Researcher: The target is a terminase, possibly a single domain of it, and the binder is a nanobody directed at a mostly helical site with a few loop residues.

Target sequence: MAGFLEYPEFDWERPLVVQKKYVKSRDDLRIKLIRILQERKKYEEPFKDLVEQYISLWETSQLLRQDIKLNGIRIDGKKNDSVSLQVNVNKQMMVMLEKLGIEAKELKSEDGEDI

Starting nanobody: QWQLVESGGGLVQAGGSLRLSCTASGFTSRIVFLGWYRQTAGNEREWVALIAPFGVAGYADSVKGRFTISRDNAKNTVYLQMNSLKPEDTAVYYCTAKSFPPAPGSAERYWGQGTPVTVSS

Backbone model:
Amino acid sequence: MAGFLEYPEFDWERPLVVQKKYVKSRDDLRIKLIRILQERKKYEEPFKDLVEQYISLWETSQLLRQDIKLNGIRIDGKKNDSVSLQVNVNKQMMVMLEKLGIEAKELKSEDGEDI
Amino acid sequence: QWQLVESGGGLVQAGGSLRLSCTASGFTSRIVFLGWYRQTAGNEREWVALIAPFGVAGYADSVKGRFTISRDNAKNTVYLQMNSLKPEDTAVYYCTAKSFPPAPGSAERYWGQGTPVTVSS
Repeated sequence: MAGFLEYPEFDWERPLVVQKKYVKSRDDLRIKLIRILQERKKYEEPFKDLVEQYISLWETSQLLRQDIKLNGIRIDGKKNDSVSLQVNVNKQMMVMLEKLGIEAKELKSEDGEDI
Repeated sequence: QWQLVESGGGLVQAGGSLRLSCTASGFTSRIVFLGWYRQTAGNEREWVALIAPFGVAGYADSVKGRFTISRDNAKNTVYLQMNSLKPEDTAVYYCTAKSFPPAPGSAERYWGQGTPVTVSS
């Protein structure tokens, strides 16, 4: 899907919030969003709240990825409900970037950057 | 200690509407997802809808467009608005919650006791 953000791989068999890589990825994303808005002189309500909503949805997306990785895309022959919700959460994240005036490409992963 | 308490089930004619409610309380872990499954006699529970933070929802294909899930975080309550009901929607509806994480022995999915819904033709 065009504009879809690539997510880092985490240890899916451990709680996400205890992993330094996860916490760093979340915090770096938050800082990047804030920096972009500050440069545009827009880091104020309602955009402050939208940033936190975006971060919350990002965390939700990672939890859904964890559920799917551990339990599969099908459970007892039926679609895992996390698969459908994952699609909708990612879609809502794109809507929130649009509301912030931020394009997905402005949030490129640092995993591939030599900085 | 934790509870999921459903209400709003009952008898309704086909084409009618019902609104189910479920209030969550007593959880020590963060509840990230709230939602609904349903079960007919002799069958396994079937997913209906699930809601994430900020109103992001997913629906089973069989109810999409007819059912709407919503969440009131202040009341820790999830709702299922069921419109255009069909006899095939007859089931016991179970509130469900998903908690992440983590620790060994932690329940990942929680269930209410169920509220019966009967849709007559």

How do they meet?

Modeller: Every structure and binding outcome here is computed rather than measured. Numbering is sequential along each chain, with no antibody scheme. The binder's Val32, Phe33, Leu50, Phe54, Val56 and Phe100 cover a patch that includes target Leu57, Leu63, Leu64, Leu85 and Val89. Binder Lys98 forms salt bridges with target Asp67 and Asp81, and binder Arg109 also pairs with Asp81. Each design is compared with the reference, meaning the best design so far.

Researcher: What does L50R+F54K+F100D do? Binder Leu50 rests on target Asp81 and Leu85, Phe54 on target Gln53, Ser56 and Leu57, and Phe100 on target Leu63 and Asp67.

Modeller: It is predicted to weaken binding greatly, and no reliable pose emerges. Putting three charges at largely nonpolar contacts is probably costly, though their effects cannot be separated.

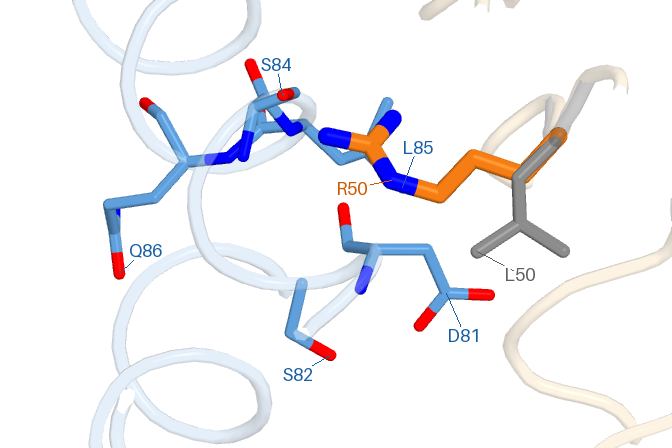
L50R overlaid on the reference pose near target Asp81 and Leu85, with the old side chain gray, the new one orange and target residues blue. Only one of the repeated predictions is pictured each time, with dashes for its possible hydrogen bonds; only those that persist from model to model count as bonds in the text.

Researcher: And R30Y+P101A? Binder Arg30 has no stable contact, while Pro101 grazes target Pro15.

Modeller: Predicted binding weakens, and the binder's placement is uncertain. Such sparse contacts do not explain the loss, although the proline may help shape CDR3.

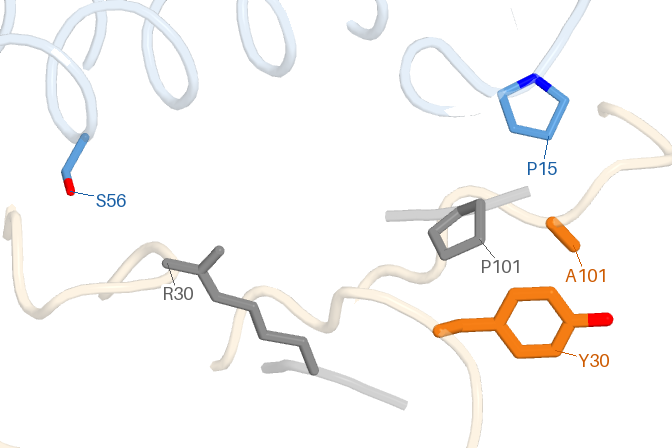
P101A and R30Y with target Pro15 and Ser56.

Researcher: F54Y adds a hydroxyl to the ring lying against target Gln53, Ser56 and Leu57. What follows?

Modeller: This replacement is predicted to weaken binding. There is no dependable pose to inspect, but a longer, more polar side chain may fit poorly there.

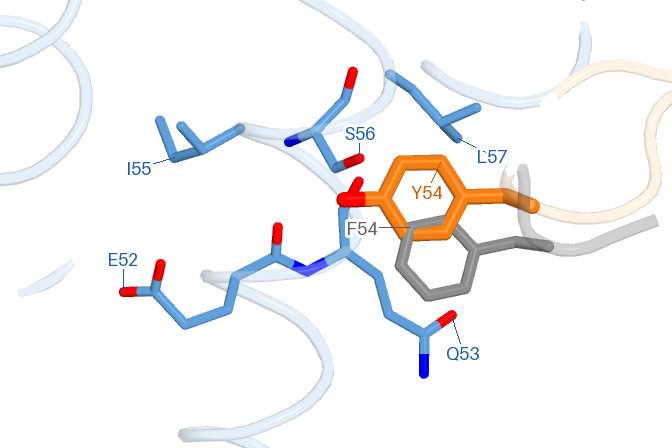
F54Y overlaid on the reference pose beside target Gln53, Ser56 and Leu57.

Researcher: How about F33I+A57Y+F100I? Binder Phe33 covers target Thr60, Leu64 and Leu85, the Ala57 backbone hydrogen-bonds to target Asn88, and Phe100 meets target Leu63 and Asp67.

Modeller: Binding is expected to weaken sharply, with no clear placement. Removing two rings could leave gaps, or the added tyrosine could crowd its neighbours.

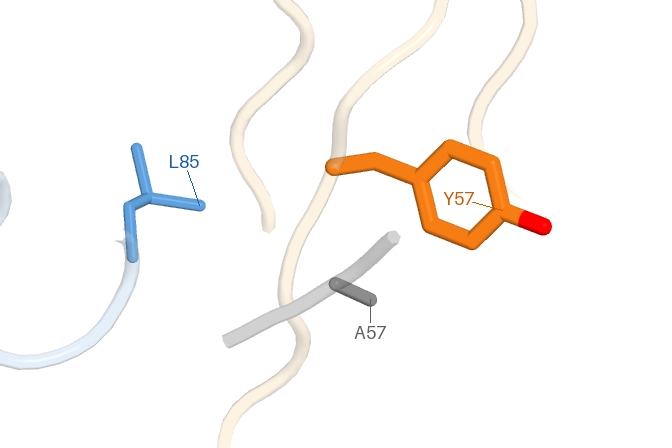
A57Y with target Leu85.

Researcher: L50Y+F100H+P101L changes the leucine on target Asp81 and Leu85, the phenylalanine on target Leu63 and Asp67, and the proline near target Pro15. How does it fare?

Modeller: Modelled binding is much weaker, and the pose is unresolved. Tyrosine may be too bulky at binder position 50, but either CDR3 replacement could also contribute.

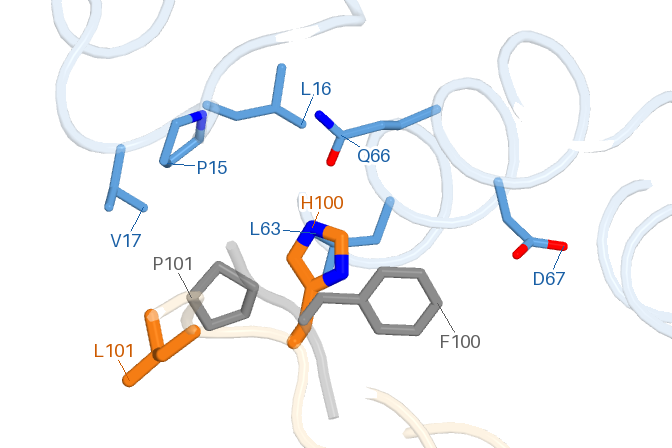
F100H and P101L overlaid on the reference pose near target Pro15, Leu63 and Asp67.

Researcher: What about V32Y+P53Y? Binder Val32 sits against target Leu63, and Pro53 skims target Ser56, Leu57 and Thr60.

Modeller: The pair is predicted to weaken binding and gives no trustworthy pose. Two large rings may be hard to accommodate against this helix.

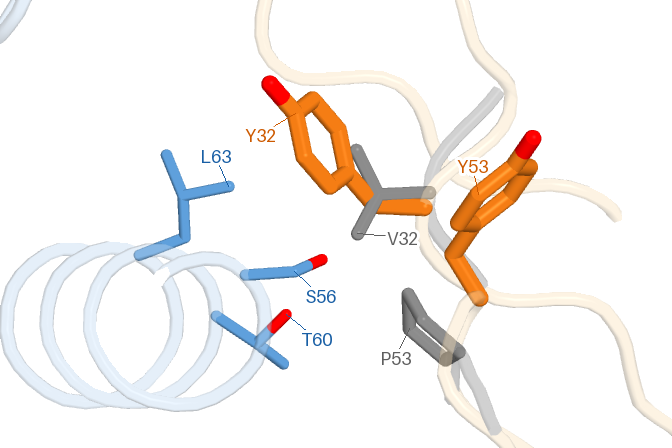
V32Y and P53Y overlaid on the reference pose beside target Ser56, Thr60 and Leu63.

Researcher: And F100Y, on the ring that meets target Leu63 and Asp67?

Modeller: It is predicted to strengthen binding and becomes the reference. Binder Tyr100 keeps the contact with target Leu63 but no longer lies against Asp67. No new hydrogen bond appears, so the contacts leave the gain unexplained.

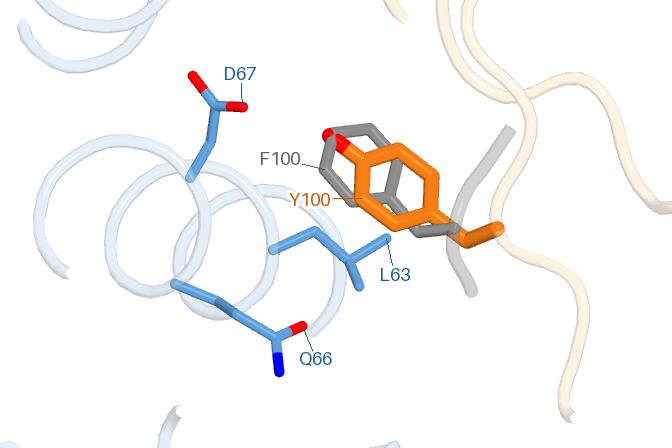
F100Y with target Leu63, Gln66 and Asp67.

Researcher: What does F54V+P104S do? Binder Phe54 touches target Gln53, Ser56 and Leu57, while binder Pro104 has no lasting partner.

Modeller: Predicted binding strengthens, and both replacements carry forward. Binder Val54 retains target Ser56 and Leu57, Ser104 brushes target Pro15, and Ala52 eases away from target Leu85. A compact side chain may suit the helix, or serine may relax CDR3; neither is isolated.

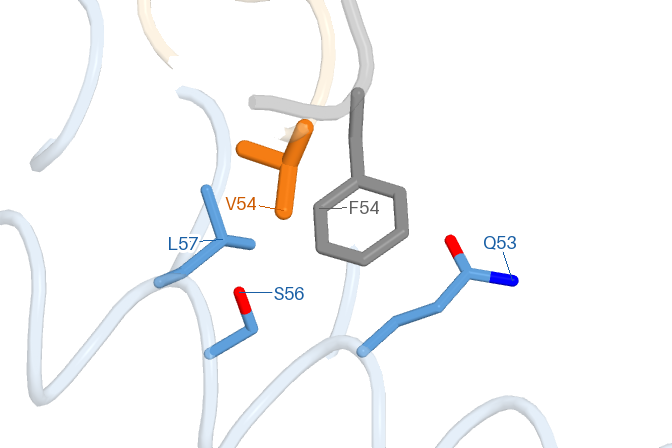
F54V with target Gln53, Ser56 and Leu57.

Researcher: Binder Ala52 now only grazes target Thr60 and Leu85. What happens with A52L?

Modeller: A large weakening of binding is predicted, without a credible pose. Light contact need not mean spare room, and leucine probably overfills this space.

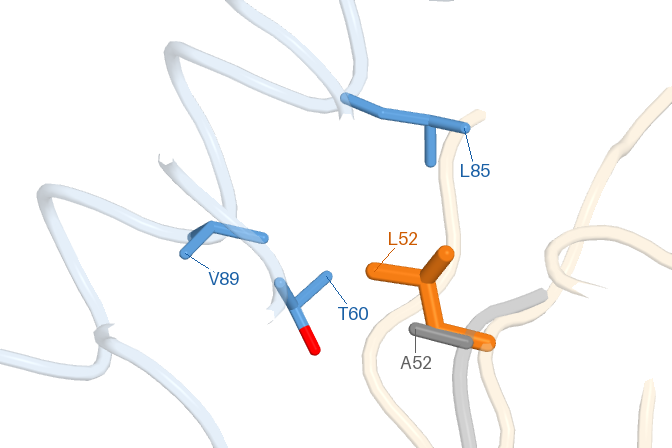
A52L with target Thr60, Leu85 and Val89.

Researcher: And P53N, where the proline lightly touches target Thr60?

Modeller: Binding is expected to strengthen, making this the reference. Binder Asn53 is just as lightly engaged, while Val54 gains contact with target Thr60 and Phe33 loses one with target Leu63. A small adjustment of CDR2 may be responsible.

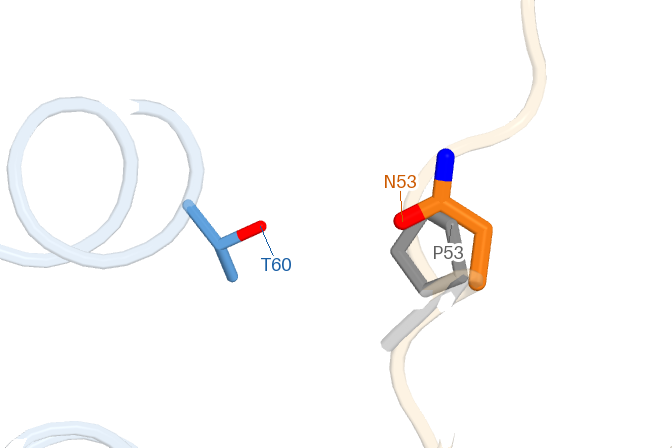
P53N with target Thr60.

Researcher: How does A52S+G105Y compare? Binder Ala52 skims target Thr60 and Leu85, and Gly105 skims the target loop from Trp12 to Pro15, plus Gln66 and Leu70.

Modeller: It is predicted to weaken binding greatly. Binder Tyr105 lies against target Glu13, Arg14, Pro15 and Leu70, but the pose shifts and binder Ser52 has no stable contact. Binder Val32 loses target Leu63, and Val54 loses target Ser56 and Thr60. The ring may lever the binder away, though serine could share the blame.

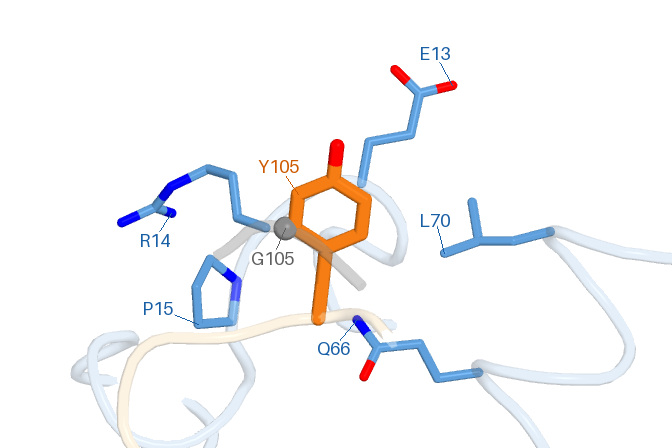
G105Y with target Glu13, Arg14, Pro15 and Leu70.

Researcher: What about Y100F, taking the hydroxyl off the ring on target Leu63?

Modeller: Computed binding weakens. Binder Phe100 still covers that leucine, so the contacts offer no explanation, but the result agrees with the earlier preference for tyrosine.

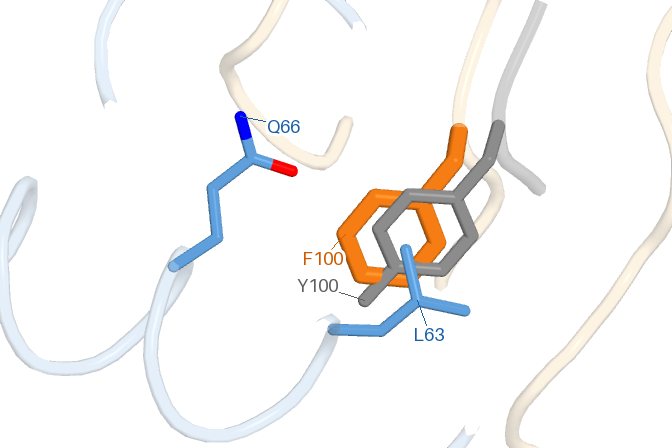
Y100F with target Leu63 and Gln66.

Researcher: And N53P+Y100F+A107V? Binder Asn53 grazes target Thr60, Tyr100 rests on target Leu63, and binder Ala107 has no consistent contact.

Modeller: Together they are predicted to strengthen binding, and this design becomes the reference. Binder Val107 meets target Asp67, Phe100 covers target Leu63 and Gln66, and binder Pro53 has no stable partner. Binder Phe33 regains target Leu63, and Lys98 adds a hydrogen bond to target Asn80. Valine is a plausible contributor, since the other replacements undo earlier gains, but it is not tested alone.

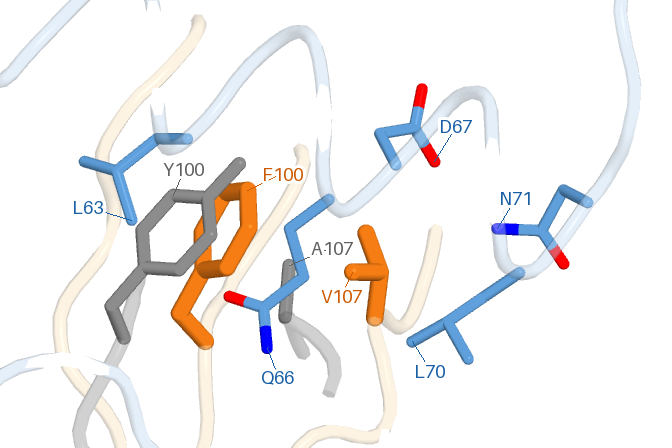
Y100F and A107V with target Leu63, Gln66 and Asp67.

Researcher: What does K98R+S104T+V107I do? Binder Lys98 bridges target Asp67 and Asp81 and hydrogen-bonds to Asn80 and Ser82. Binder Ser104 brushes target Pro15, and Val107 touches target Asp67.

Modeller: Predicted binding weakens sharply. Binder Arg98 keeps only target Asp81 and Ser82, although Ile107 spreads over target Gln66, Asp67 and Leu70, and binder Arg109 gains a salt bridge to Asp67. Binder Thr104 still brushes target Pro15. Disrupting the lysine's network may outweigh the added contacts.

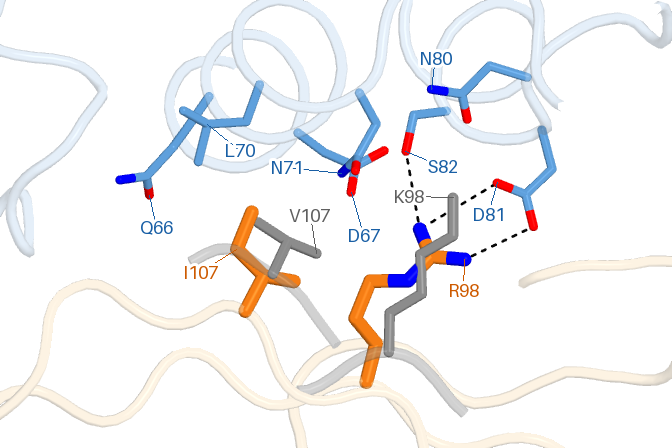
K98R and V107I with target Asp67, Leu70, Asn80, Asp81 and Ser82.

Researcher: How about V32D, at the valine against target Leu63?

Modeller: This is expected to weaken binding. Binder Asp32 still touches the leucine, and Phe100 gains contact with target Asp67. A carboxylate beside a nonpolar side chain probably sheds water without compensation.

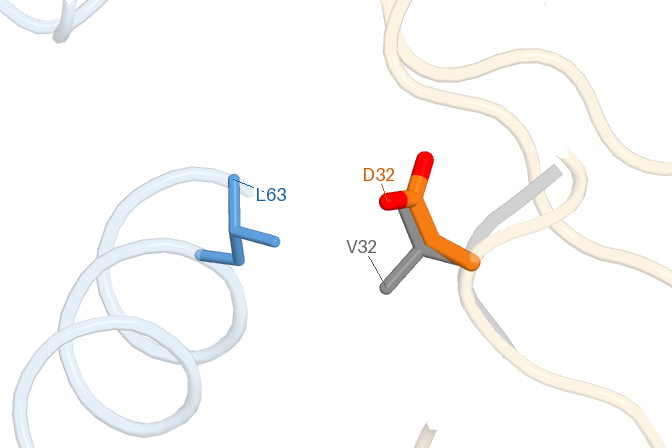
V32D with target Leu63.

Researcher: And V32R+L50R+R109N? Binder Val32 meets target Leu63, Leu50 meets target Asp81 and Leu85, and Arg109 pairs with target Asp81.

Modeller: Much weaker binding is predicted, with no settled pose. The design puts charges at two packing positions and removes a salt bridge, any of which could matter.

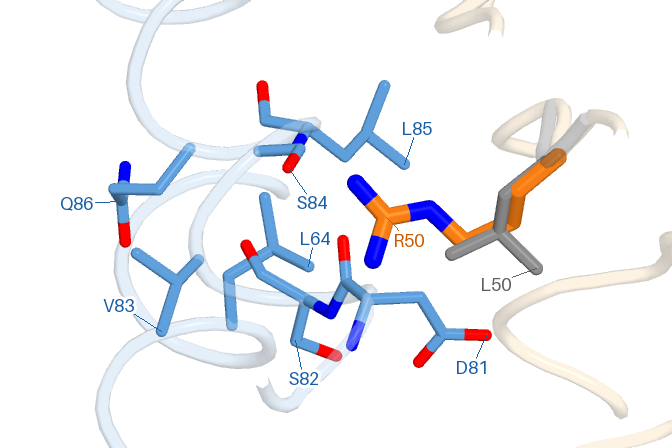
L50R overlaid on the reference pose near target Leu64, Asp81 and Leu85.

Researcher: What about S104T alone, where serine grazes target Pro15?

Modeller: Predicted binding is essentially unchanged, so the reference stays. Threonine makes the same light contact. This suggests that the loss with K98R+S104T+V107I comes from one or both of the other replacements.

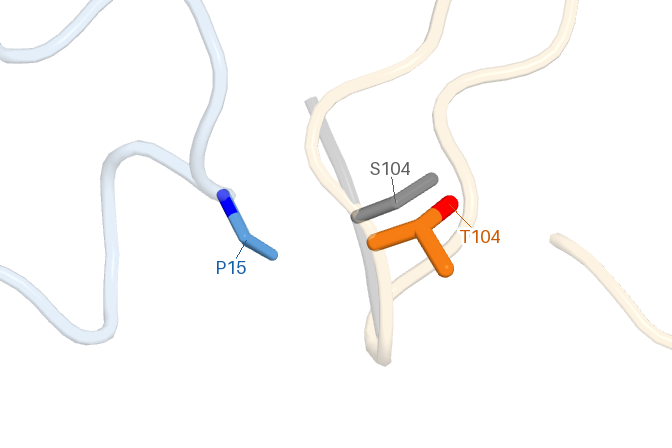
S104T with target Pro15.

Researcher: A52H+S104D+G105Y alters three light contacts: binder Ala52 with target Thr60 and Leu85, Ser104 with target Pro15, and Gly105 with target Trp12 to Pro15, Gln66 and Leu70. What follows?

Modeller: Modelled binding weakens greatly. Binder His52 touches target Leu57 and hydrogen-bonds to Thr60, Tyr105 rests on target Leu70, and binder Asp104 has no lasting partner. The pose shifts, taking binder Val32 and Phe33 off target Leu63 and Val54 off target Ser56. Added bulk again seems to displace existing packing.

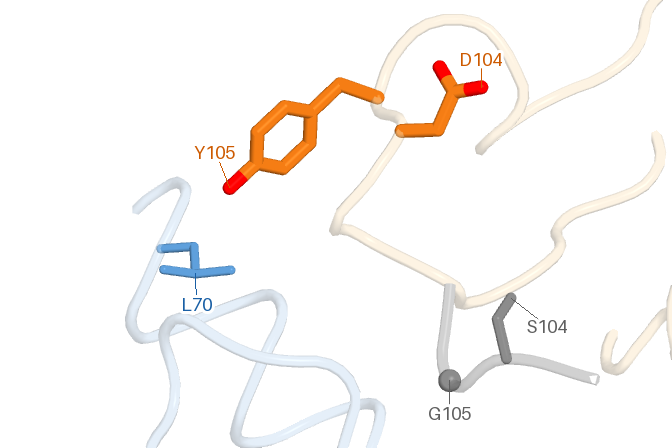
G105Y and S104D near target Leu70, with the reference binder overlaid on the new pose.

Researcher: And A52F+P102Y? Binder Ala52 skims target Thr60 and Leu85, and Pro102 skims target Pro15.

Modeller: The pair is predicted to weaken binding severely, leaving the placement uncertain. Crowding at binder position 52 would fit the A52L result, though losing the proline may also count.

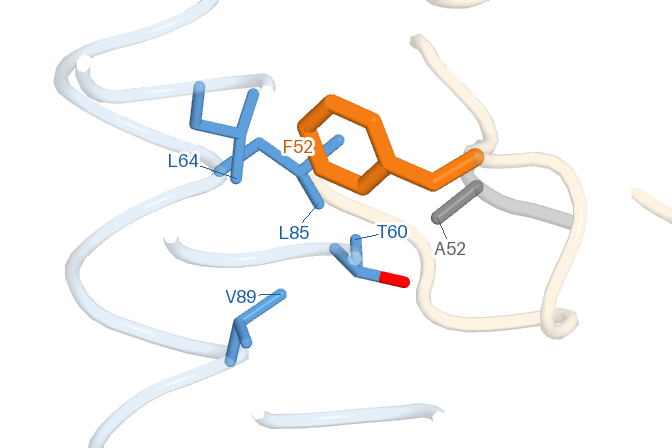
A52F overlaid on the reference pose beside target Thr60, Leu64, Leu85 and Val89.

Researcher: Which design ranks highest overall?

Modeller: The reference reached through N53P+Y100F+A107V. It differs from the start by F54V+P104S+A107V and is predicted to bind much more strongly, with a confidently modelled interface.

Its sequence: QWQLVESGGGLVQAGGSLRLSCTASGFTSRIVFLGWYRQTAGNEREWVALIAPVGVAGYADSVKGRFTISRDNAKNTVYLQMNSLKPEDTAVYYCTAKSFPPASGSVERYWGQGTPVTVSS

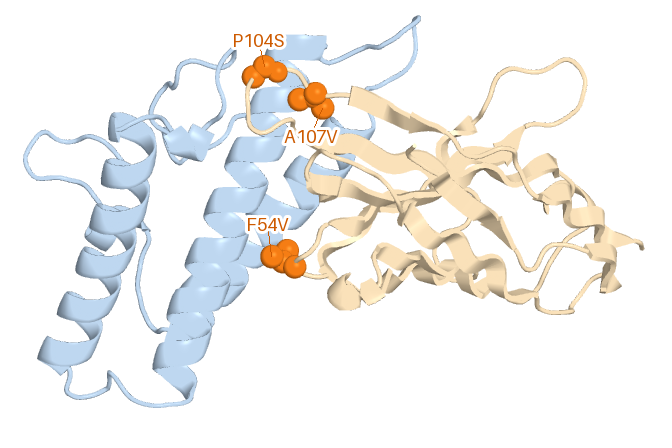
The whole final complex, with the target pale blue, the binder pale orange and side chains that differ from the start as orange spheres.

Researcher: So what does this target want from a binder?

Modeller: The predictions favor nonpolar cover for its helices: binder Val32 on target Leu63, Phe33 across target Thr60, Leu63, Leu64 and Leu85, Leu50 on target Leu85, and Val56 on target Val89. Binder position 100 suits an aromatic ring, with tyrosine ahead of phenylalanine in both single comparisons. Compact valines at binder positions 54 and 107 belong to the best design, though each arrives with other replacements.

They also favor keeping the network around target Asp81, where binder Lys98 and Arg109 supply positive charge, Tyr37 a hydrogen bond and Trp47 packing, with the lysine also reaching target Asp67. Binder positions 52 and 105 appear best left as alanine and glycine, while 104 accepts serine or threonine. The predictions argue against charges on the nonpolar patch, and against bulky side chains that gain contacts of their own while displacing the rest of the interface.